# Mutating a nanobody against a class I SAM-dependent methyltransferase

Target, a class I SAM-dependent methyltransferase from Bacillales: MEKVTIPDFLESNQQQWDEEYKSNAWDYLSDITEYARYSVVYGYIRKFIGTEGILDMGCGTGILFDMLLDSEKQGYTGIDLSQEAIKVASAKSSLNQFHCGDINHYVPAKKYDVIVFNESLHYVPNTPQKLLDYSNYLTPHGVIISSLYSHKNKEDLAYMMIENKVTEMDQCKDFEVMDKVSVFNHHAELKWYVHLLKRKHTDL

Starting nanobody, numbered sequentially along the chain: QVQLVESGGGLVQVGGSLRLSCVVSGSIFSLYSVGWYRQAPGKRREMVADIVSTGITKYAGSVKGRFTISRDNAKKTSYLQMNNVKPEDTGVYYCRLDSRRDYWGQGTQVTVSS

Computed backbone of the complex, before any changes:
Amino acid sequence: MEKVTIPDFLESNQQQWDEEYKSNAWDYLSDITEYARYSVVYGYIRKFIGTEGILDMGCGTGILFDMLLDSEKQGYTGIDLSQEAIKVASAKSSLNQFHCGDINHYVPAKKYDVIVFNESLHYVPNTPQKLLDYSNYLTPHGVIISSLYSHKNKEDLAYMMIENKVTEMDQCKDFEVMDKVSVFNHHAELKWYVHLLKRKHTDL
Amino acid sequence: QVQLVESGGGLVQVGGSLRLSCVVSGSIFSLYSVGWYRQAPGKRREMVADIVSTGITKYAGSVKGRFTISRDNAKKTSYLQMNNVKPEDTGVYYCRLDSRRDYWGQGTQVTVSS
């Protein structure tokens, strides 16, 4: 009997994401049951945002963008693999702030005060290395914010994969975990981990 | 929307066999449990079989030894092999993906005739 291996990430492609957004598979992300988690993420953004703004990796249809103050929207950049999601998000701004891109191949155009991975690290192999790569695009005082849903069925690979990623972030030598919280929605029995990470200095 | 599409239903004689398929759209299939449920007219929807992403299976007592659930993660498909069917197996069969939200197919009718 072959042992089942816990995957490091989910594979995805643009066609699959476009089909999911056309079918409204992600509309539930605007439900009130998601708002507490978004509010925690936004609270950290407000603490650390400066003049260089926010990079939102996996922005979907722009739900986080909708929560920003007008002054905070000016420096926002959203990236999503789905052209359909970007089409919806782009209608929310007269600036060219939303772009189609693959989280695994995208290279930021500038440095940012805040880089957000809101439910998007599921699709990233070798999470510590990917976070380190993106940290090269942080301003000197910049931070990374990650939100990861914790699946309730502990017998599923989804639970195990997310617990492994959380452990990797908790133990990553390249980052200080400035804060870590869990958000638990009692009505829907949904749980998320939210990490606030700052790149450590190296002796190089 | 994650879409689940059941197929393979139809008319089957008592003691016969039938294989149901559930194709799941979306990349999340391989990480989550898939279940088969059934509903006879005037009855509540009941669990028939469940398979977690690691391959562990669970069956309702009424189908144990007669039905086999399986999954093919590459094809994003779950199968329910129904052997030695009985009249009480008649109903609409639904597949379910047990993720952060429940996703259900529209169902496929199985009718067991004597």
């Amino acid at each position: 009997m072959e042992k089942v291996t816990i995957p490091d990430f989910l594979e995805s492609n643009q066609q699959q994401w476009d089909e999911e957004y056309k079918s409204n598979a992600w509309d539930y992300l605007s439900d009130i049951t998601e708002y507490a988690r978004y509010s925690v993420v936004y609270g950290y953004i407000r603490k650390f945002i400066g003049t260089e703004g926010i990079l939102d990796m996996g922005c979907g249809t722009g739900i986080l963008f909708d929560m920003l103050l007008d002054s905070e929207k000016q420096g926002y950049t959203g990236i999503d693999l789905s052209q359909e999601a970007i089409k919806v998000a782009s209608a929310k701004s007269s600036l060219n702030q939303f772009h189609c891109g693959d989280i695994n191949h995208y290279v930021p155009a500038k440095k940012y005060d805040v880089i957000v991975f809101n439910e998007s690290l599921h699709y990233v192999p070798n999470t510590p290395q990917k976070l380190l790569d993106y940290s090269n695009y942080l301003t000197p005082h910049g931070v990374i914010i990650s939100s990861l849903y914790s699946h309730k069925n502990k017998e599923d690979l989804a639970y195990m994969m997310i617990e492994n990623k959380v452990t990797e972030m908790d133990q990553c030598k390249d980052f200080e975990v400035m804060d870590k919280v869990s958000v638990f929605n009692h009505h829907a029995e949904l749980k998320w981990y939210v990490h606030l990470l700052k790149r450590k200095h190296t002796d190089l | 929307q994650v879409q689940l599409v059941e197929s393979g239903g139809g008319l089957v004689q008592v003691g016969g066999s039938l294989r149901l398929s559930c194709v799941v759209s979306g990349s999340i299939f391989s990480l989550y449990s898939v279940g088969w449920y059934r509903q006879a007219p005037g009855k509540r929807r009941e669990m028939v079989a469940d398979i977690v992403s690691t391959g562990i299976t669970k069956y309702a007592g009424s189908v144990k030894g007669r039905f086999t659930i399986s999954r093919d993660n590459a094809k994003k498909t779950s199968y329910l092999q129904m052997n030695n069917v009985k009249p009480e197996d008649t109903g609409v069969y639904y597949c379910r993906l047990d993720s952060r939200r429940d996703y259900w197919g529209q169902g496929t009718q199985v009718t067991v005739s004597s």

Nothing here is measured in a lab: every structure and every effect on binding is a computed prediction.

## Mutant 1: I28Y and Y103W

Binder Ile28 in CDR1 has no stable contact, and Tyr103 in CDR3 only grazes target Tyr28. Against the parent sequence, I28Y with Y103W likely wins on binding by a wide margin. The binder's new Tyr28 packs against target Leu10 and Tyr123 and hydrogen-bonds to Gln16 and the Glu11 backbone, while binder Trp103 finds no lasting partner. The added CDR1 contacts are the plausible cause, though neither mutation is tested alone. Both carry forward.

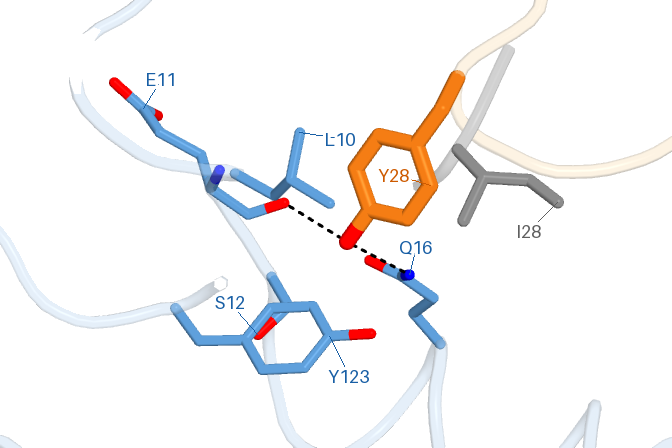
I28Y near target Leu10, Glu11, Gln16 and Tyr123, with the old side chain gray, the new one orange and target residues blue. Dashes in these pictures mark polar contacts in a single prediction; the discussion ignores those that don't recur across predictions.

## Mutant 2: G26L and S27T

In CDR1, Gly26 has no regular partner, and Ser27 hydrogen-bonds to Gln16 and Glu20 on a target helix. Predicted binding after G26L and S27T is better than that of the parent sequence. Binder Thr27 keeps the bond to target Glu20 and packs on Gln16, while binder Leu26 makes no stable contact. Threonine may help by adding a methyl group while keeping the hydroxyl, but the two effects cannot be separated. This mutant becomes the parent sequence.

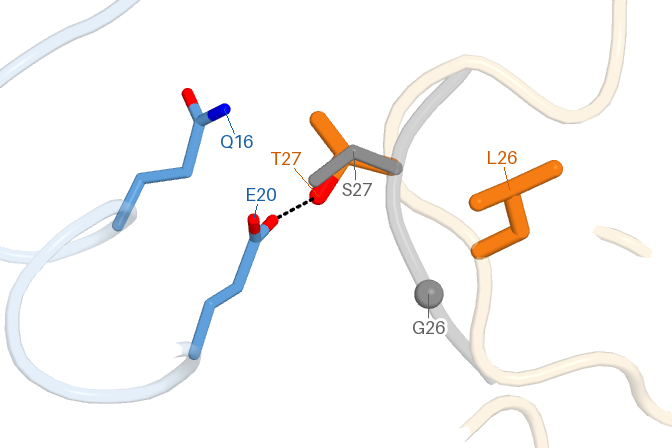
S27T and G26L with target Gln16 and Glu20.

## Mutant 3: L31Y and D98Y

Leu31 in CDR1 rests on target Pro7, Leu10, Leu157 and Ala158, with backbone hydrogen bonds to the last two. Asp98 in CDR3 hydrogen-bonds to target Asn153 and, through its backbone, His151, but lies near the like-charged Asp156. The L31Y and D98Y mutant is thought to be much less able to bind. Binder Tyr31 keeps the leucine's contacts, whereas Tyr98 merely brushes target Asp156. The lost hydrogen bonds may outweigh any relief of repulsion, or tyrosine may be too bulky at 31. Neither mutation is kept.

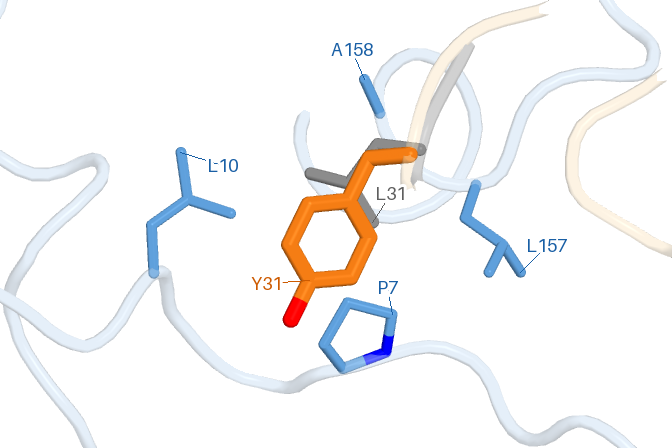
L31Y among target Pro7, Leu10, Leu157 and Ala158.

## Mutant 4: V52T and R100I

Val52 in CDR2 packs on target Glu155. Arg100 in CDR3 packs against and hydrogen-bonds to target Tyr28 and Tyr149, and forms a salt bridge with Glu34, close to Arg37. Against the parent sequence, V52T with R100I likely loses on binding. Binder Thr52 makes only glancing contact, and Ile100 packs on both target tyrosines and Leu190 without any polar bonds. Binder Tyr28 also loses several contacts. The missing salt bridge may contribute, and the pair is dropped.

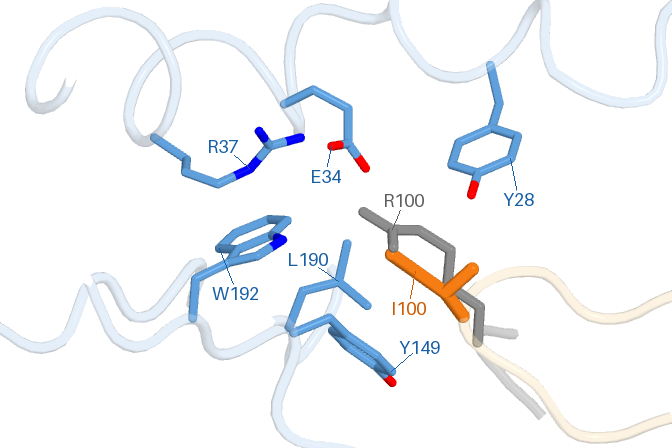
R100I near target Tyr28, Glu34, Arg37, Tyr149 and Leu190.

## Mutant 5: S33A

Ser33 in CDR1 hydrogen-bonds to Asn153 and Asp156 in a target loop, and its backbone also bonds to Asp156. Predicted binding after S33A is far worse than that of the parent sequence. Binder Ala33 retains only the backbone bond. Since the mutation removes just a hydroxyl, that group appears important for satisfying the two polar target side chains. Ser33 stays.

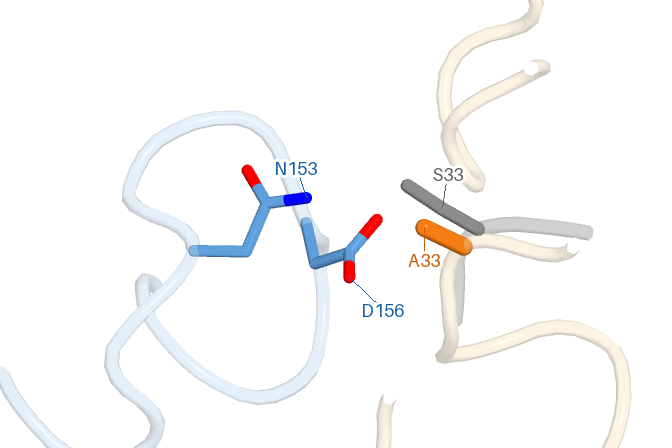
S33A beside target Asn153 and Asp156.

## Mutant 6: S53W and T54I

Ser53 in CDR2 sits against target Asp156 and Leu157, hydrogen-bonding to the aspartate and to the leucine's backbone. Its neighbor Thr54 packs on target Val4 and Leu157. The S53W and T54I mutant is expected to be much less able to bind. Binder Trp53 reaches target Val4 and bonds to the Glu155 backbone, but the serine's hydrogen bonds are gone, and binder Ile54 has no stable contact. Bulk seems a poor substitute for close polar pairing here. Both mutations are discarded.

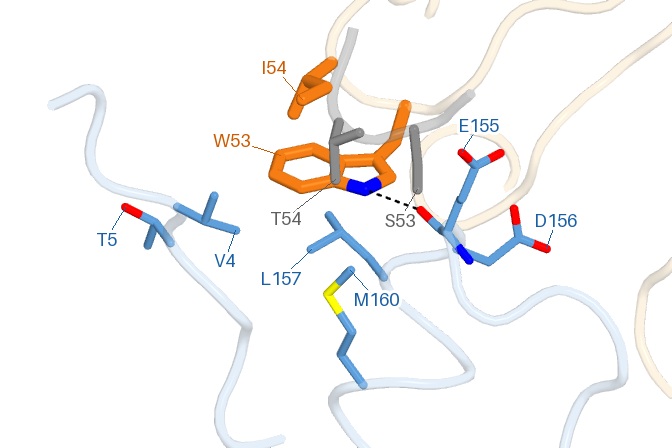
S53W and T54I near target Val4, Glu155, Asp156 and Leu157.

## Mutant 7: Y28E

Binder Tyr28 packs on target Leu10 and Tyr123 and hydrogen-bonds to Gln16 and the Glu11 backbone. Against the parent sequence, Y28E likely wins on binding. Binder Glu28 keeps the packing and now hydrogen-bonds to target His122 and Tyr123. Nearby, binder Thr27 gains packing on target Ser12 and Trp17, although binder Leu31 lets go of target Pro7 and Leu157. A carboxylate is a strong acceptor, which probably suits the histidine and tyrosine donors. Y28E joins the parent sequence.

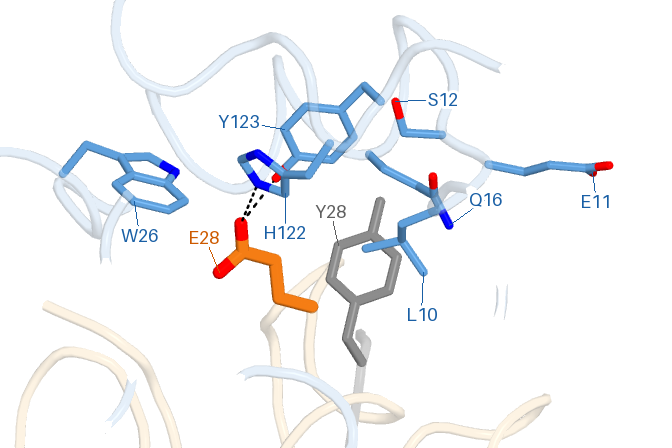
Y28E with target Leu10, Glu11, Gln16, His122 and Tyr123.

## Mutant 8: S33T and S99N

Binder Ser33 hydrogen-bonds to target Asn153 and Asp156, while Ser99 in CDR3 just skims target Tyr149 and His151. Predicted binding after S33T and S99N is worse than that of the parent sequence. Binder Thr33 preserves the serine's bonds, and Asn99 remains peripheral, so the mutated residues' own contacts do not explain the decline. Elsewhere, binder Leu31 loses target Met161, and binder Arg100 loses target Trp26 and His122. The parent sequence is unchanged.

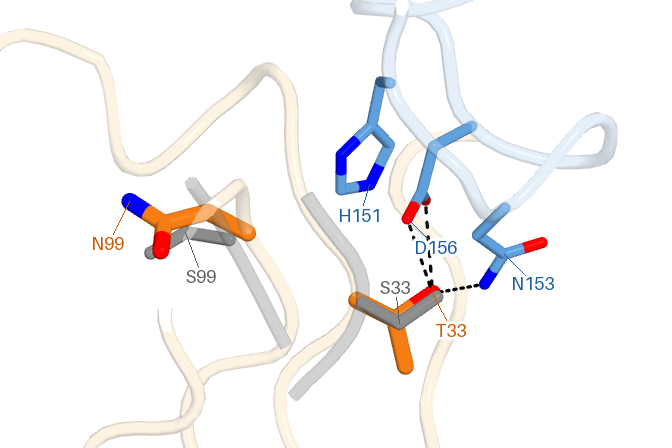
S33T and S99N near target His151, Asn153 and Asp156.

## Mutant 9: R100Y

In the current parent sequence, Arg100 packs on target Trp26 and Tyr149, forms a salt bridge with Glu119 and hydrogen-bonds to His122. The R100Y mutant is thought to be less able to bind. Binder Tyr100 packs on target Trp26, Tyr28 and Tyr149 but makes neither polar interaction. As with isoleucine, packing alone seems insufficient at a site that also offers an acidic partner. Arg100 is retained.

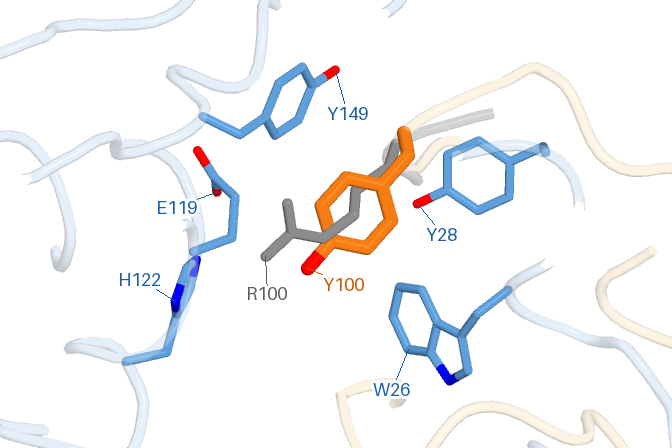
R100Y among target Trp26, Tyr28, Glu119, His122 and Tyr149.

## Mutant 10: L26P

Binder Leu26 lies at the edge of the interface, lightly touching target Glu20 and Trp26. Against the parent sequence, L26P likely loses heavily on binding. Binder Pro26 has no stable contact, Thr27 stops packing on target Trp17, and binder Glu28 stops packing on target Tyr123. Proline restricts the backbone, so it may bend CDR1 in a way that unseats these neighbors. The mutation is dropped.

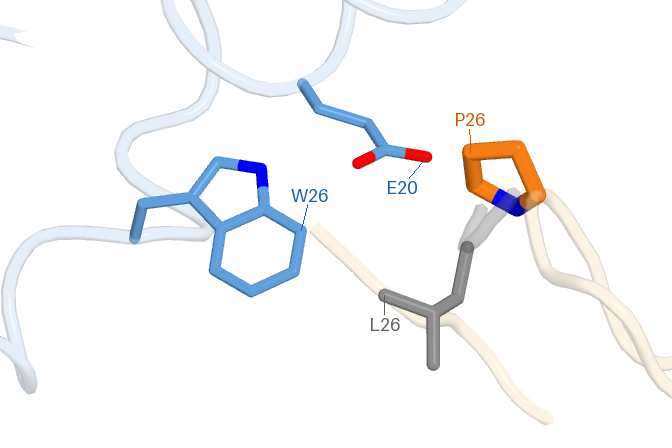
L26P near target Glu20 and Trp26.

## Mutant 11: L26A and T54Y

Binder Leu26 grazes target Glu20 and Trp26, and binder Thr54 rests on target Val4 and Leu157. Predicted binding after L26A and T54Y is worse than that of the parent sequence. Binder Tyr54 adds packing on target Glu155 and Met160 and a hydrogen bond to the Glu155 backbone, while binder Ala26 barely reaches target Glu20. However, binder Val52 loses target Glu155 and Asp156, and binder Thr27 loses target Ser12. Either mutation may disturb its neighbors, and neither carries forward.

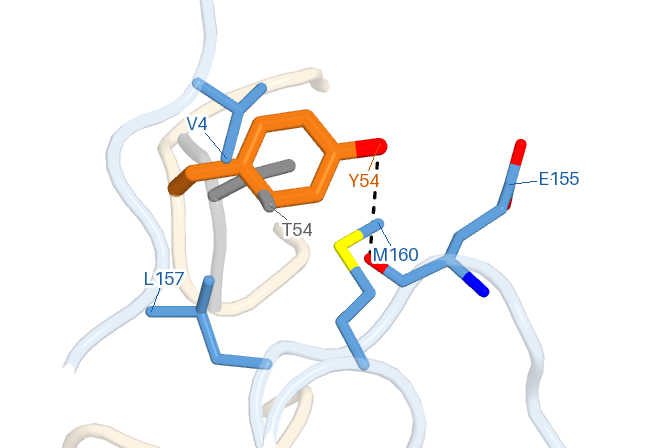
T54Y with target Val4, Glu155, Leu157 and Met160.

## Mutant 12: T27D

Binder Thr27 packs on target Ser12 and Trp17 and hydrogen-bonds to Glu20 through both side chain and backbone. The T27D mutant is expected to be far less able to bind. The nanobody shifts on the target, leaving its Asp27 in faint contact with target Gln16 and breaking the bond from binder Glu28 to target Tyr123. Aspartate lacks the hydroxyl donor of serine and threonine, and its charge probably repels target Glu20. Thr27 stays.

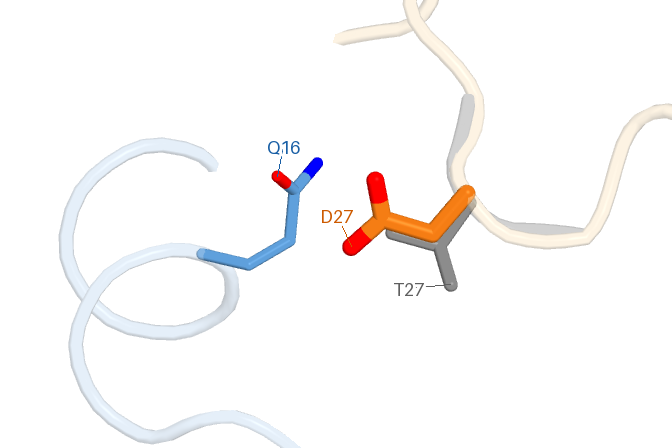
T27D near target Gln16, with the old binder laid onto the new pose.

## Mutant 13: E28H and Y32F

Binder Glu28 packs on target Leu10 and Tyr123 and hydrogen-bonds to His122 and Tyr123. Tyr32, also in CDR1, packs on target His151 and Ala158. Against the parent sequence, E28H with Y32F likely loses on binding by a wide margin. Binder Phe32 packs as the tyrosine does. Binder His28 keeps target Leu10 and bonds to the Glu11 backbone, but loses His122 and Tyr123. That loss is the likelier cause, though Y32F cannot be excluded. Neither is kept.

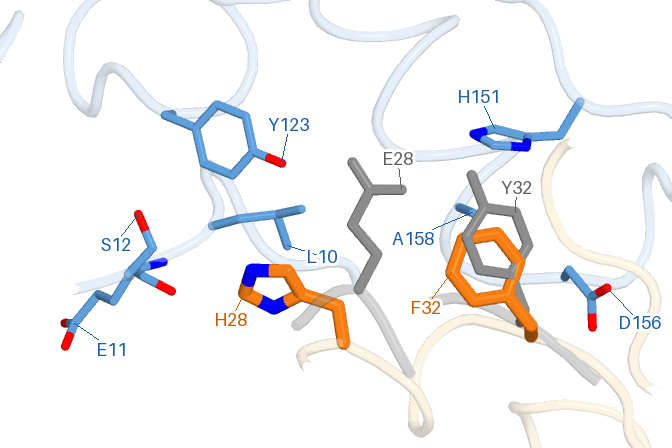
E28H and Y32F with target Leu10, Glu11, Tyr123, His151 and Ala158.

## Mutant 14: E28Q

Here binder Glu28, which touches target Leu10, His122 and Tyr123, changes alone. Predicted binding after E28Q is far worse than that of the parent sequence. Binder Gln28 still packs on target Leu10 and bonds to Tyr123, but loses the His122 bond and the packing on Tyr123. Binder Arg100 also loses target Trp26 and His122. Glutamine is almost the same shape as glutamate, so the carboxylate itself seems to matter in this arrangement. Glu28 remains.

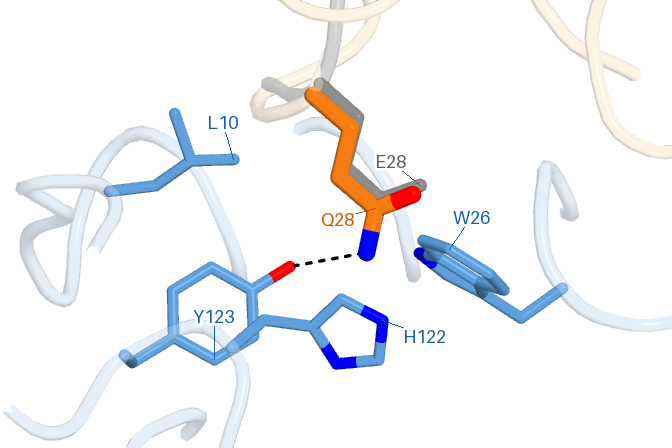
E28Q with target Leu10, Trp26, His122 and Tyr123.

## Mutant 15: L26V and K58N

Binder Leu26 only brushes target Glu20 and Trp26, whereas Lys58 in CDR2 forms a salt bridge with target Glu155. The L26V and K58N mutant is thought to be less able to bind. Binder Val26 stays peripheral, and the shorter, neutral Asn58 has no lasting contact. The lost charge pair is a reasonable explanation, but binder Thr27 also leaves target Ser12, so L26V may share the cost. Both are set aside.

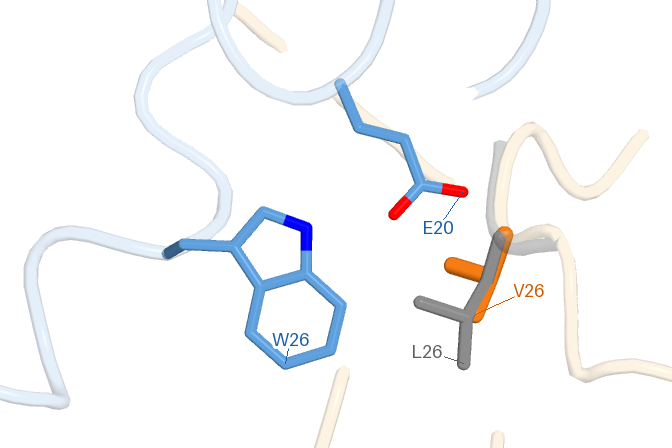
L26V near target Glu20 and Trp26.

## Mutant 16: L31A and R100L

Binder Leu31 packs on target Leu10, Ala158 and Met161. Binder Arg100 lies against target Trp26 and Tyr149 and bonds to Glu119 and His122. Against the parent sequence, L31A with R100L likely loses heavily on binding. Binder Ala31 makes backbone bonds to target Leu157 and Ala158 but cannot reach Leu10 or Met161. Binder Leu100 packs on target Trp26 and His151 with no polar bonds. Reduced hydrophobic contact and the missing salt bridge may both contribute. Neither mutation is adopted.

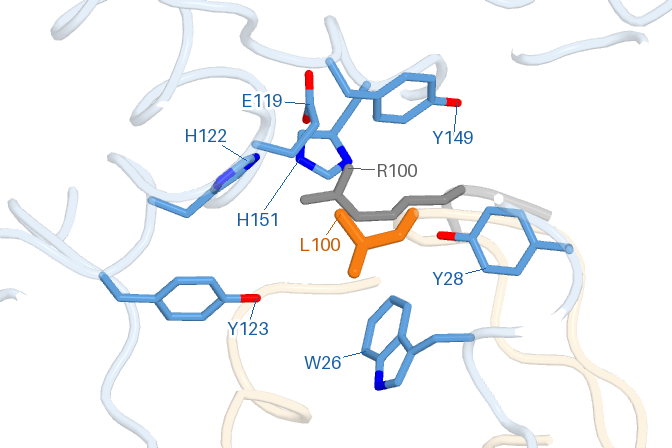
R100L among target Trp26, Glu119, His122, Tyr149 and His151.

## Mutant 17: L26I and S53T

Binder Leu26 skims target Glu20 and Trp26. Binder Ser53 hydrogen-bonds to target Asp156 and the Leu157 backbone, and packs on Leu157. Predicted binding after L26I and S53T is far worse than that of the parent sequence. Binder Thr53 keeps target Leu157 but loses Asp156, perhaps because its methyl group crowds the site. Binder Ile26 remains marginal, and binder Gln1 loses its backbone bonds to target Ser23 and Asn24. Either mutation could be responsible, and both are dropped.

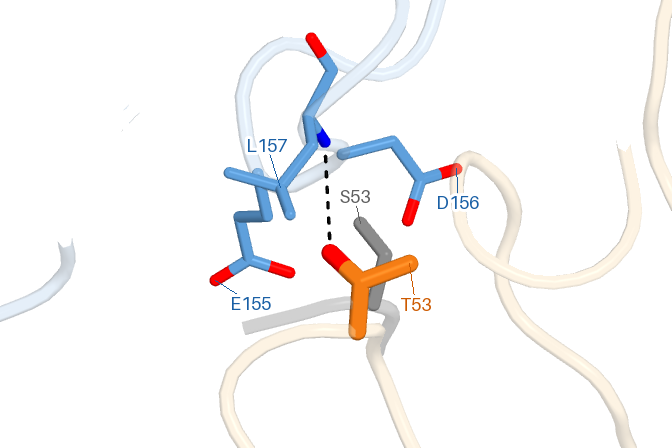
S53T beside target Glu155, Asp156 and Leu157.

## The best design and what the target wants

Mutant 7 is the best overall. It differs from the start by G26L, S27T, I28E and Y103W, and is predicted to bind far better, with a confidently modelled interface.

Final sequence: QVQLVESGGGLVQVGGSLRLSCVVSLTEFSLYSVGWYRQAPGKRREMVADIVSTGITKYAGSVKGRFTISRDNAKKTSYLQMNNVKPEDTGVYYCRLDSRRDWWGQGTQVTVSS

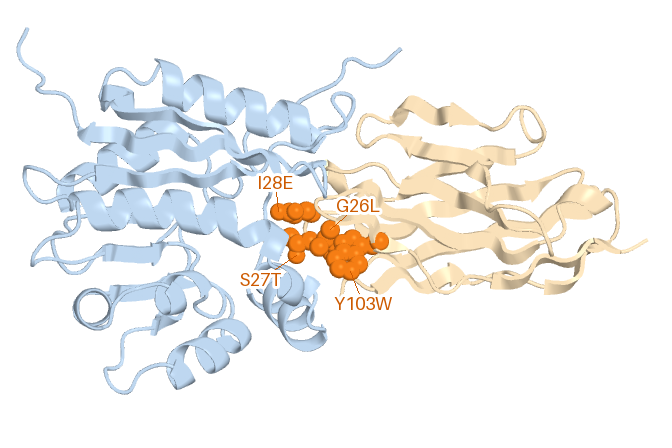
The final complex, with the target pale blue, the binder pale orange and side chains that differ from the start as orange spheres.

The predictions favor a binder that leans heavily on CDR1. Binder position 27 suits a small hydroxyl side chain facing target Glu20. Position 28 does best with glutamate, which packs on target Leu10 and Tyr123 and bonds to His122 and Tyr123; tyrosine is a workable alternative. Leucine at binder position 31 fits the hydrophobic patch of target Leu10, Ala158 and Met161, and leucine is also the safest choice at 26, despite touching little.

Around target Asp156, the predictions favor serines at binder positions 33 and 53, with the clearest evidence at 33. They also favor arginine at 100, pairing with target Glu119 amid aromatic residues, and more tentatively lysine at 58, opposite target Glu155.

They argue against proline at binder position 26, aspartate at 27, glutamine at 28, removing the hydroxyl at 33 and uncharged replacements at 100. Bulky aromatics at 31, 53, 54 and 98 also fare poorly, though each is tested only alongside another mutation.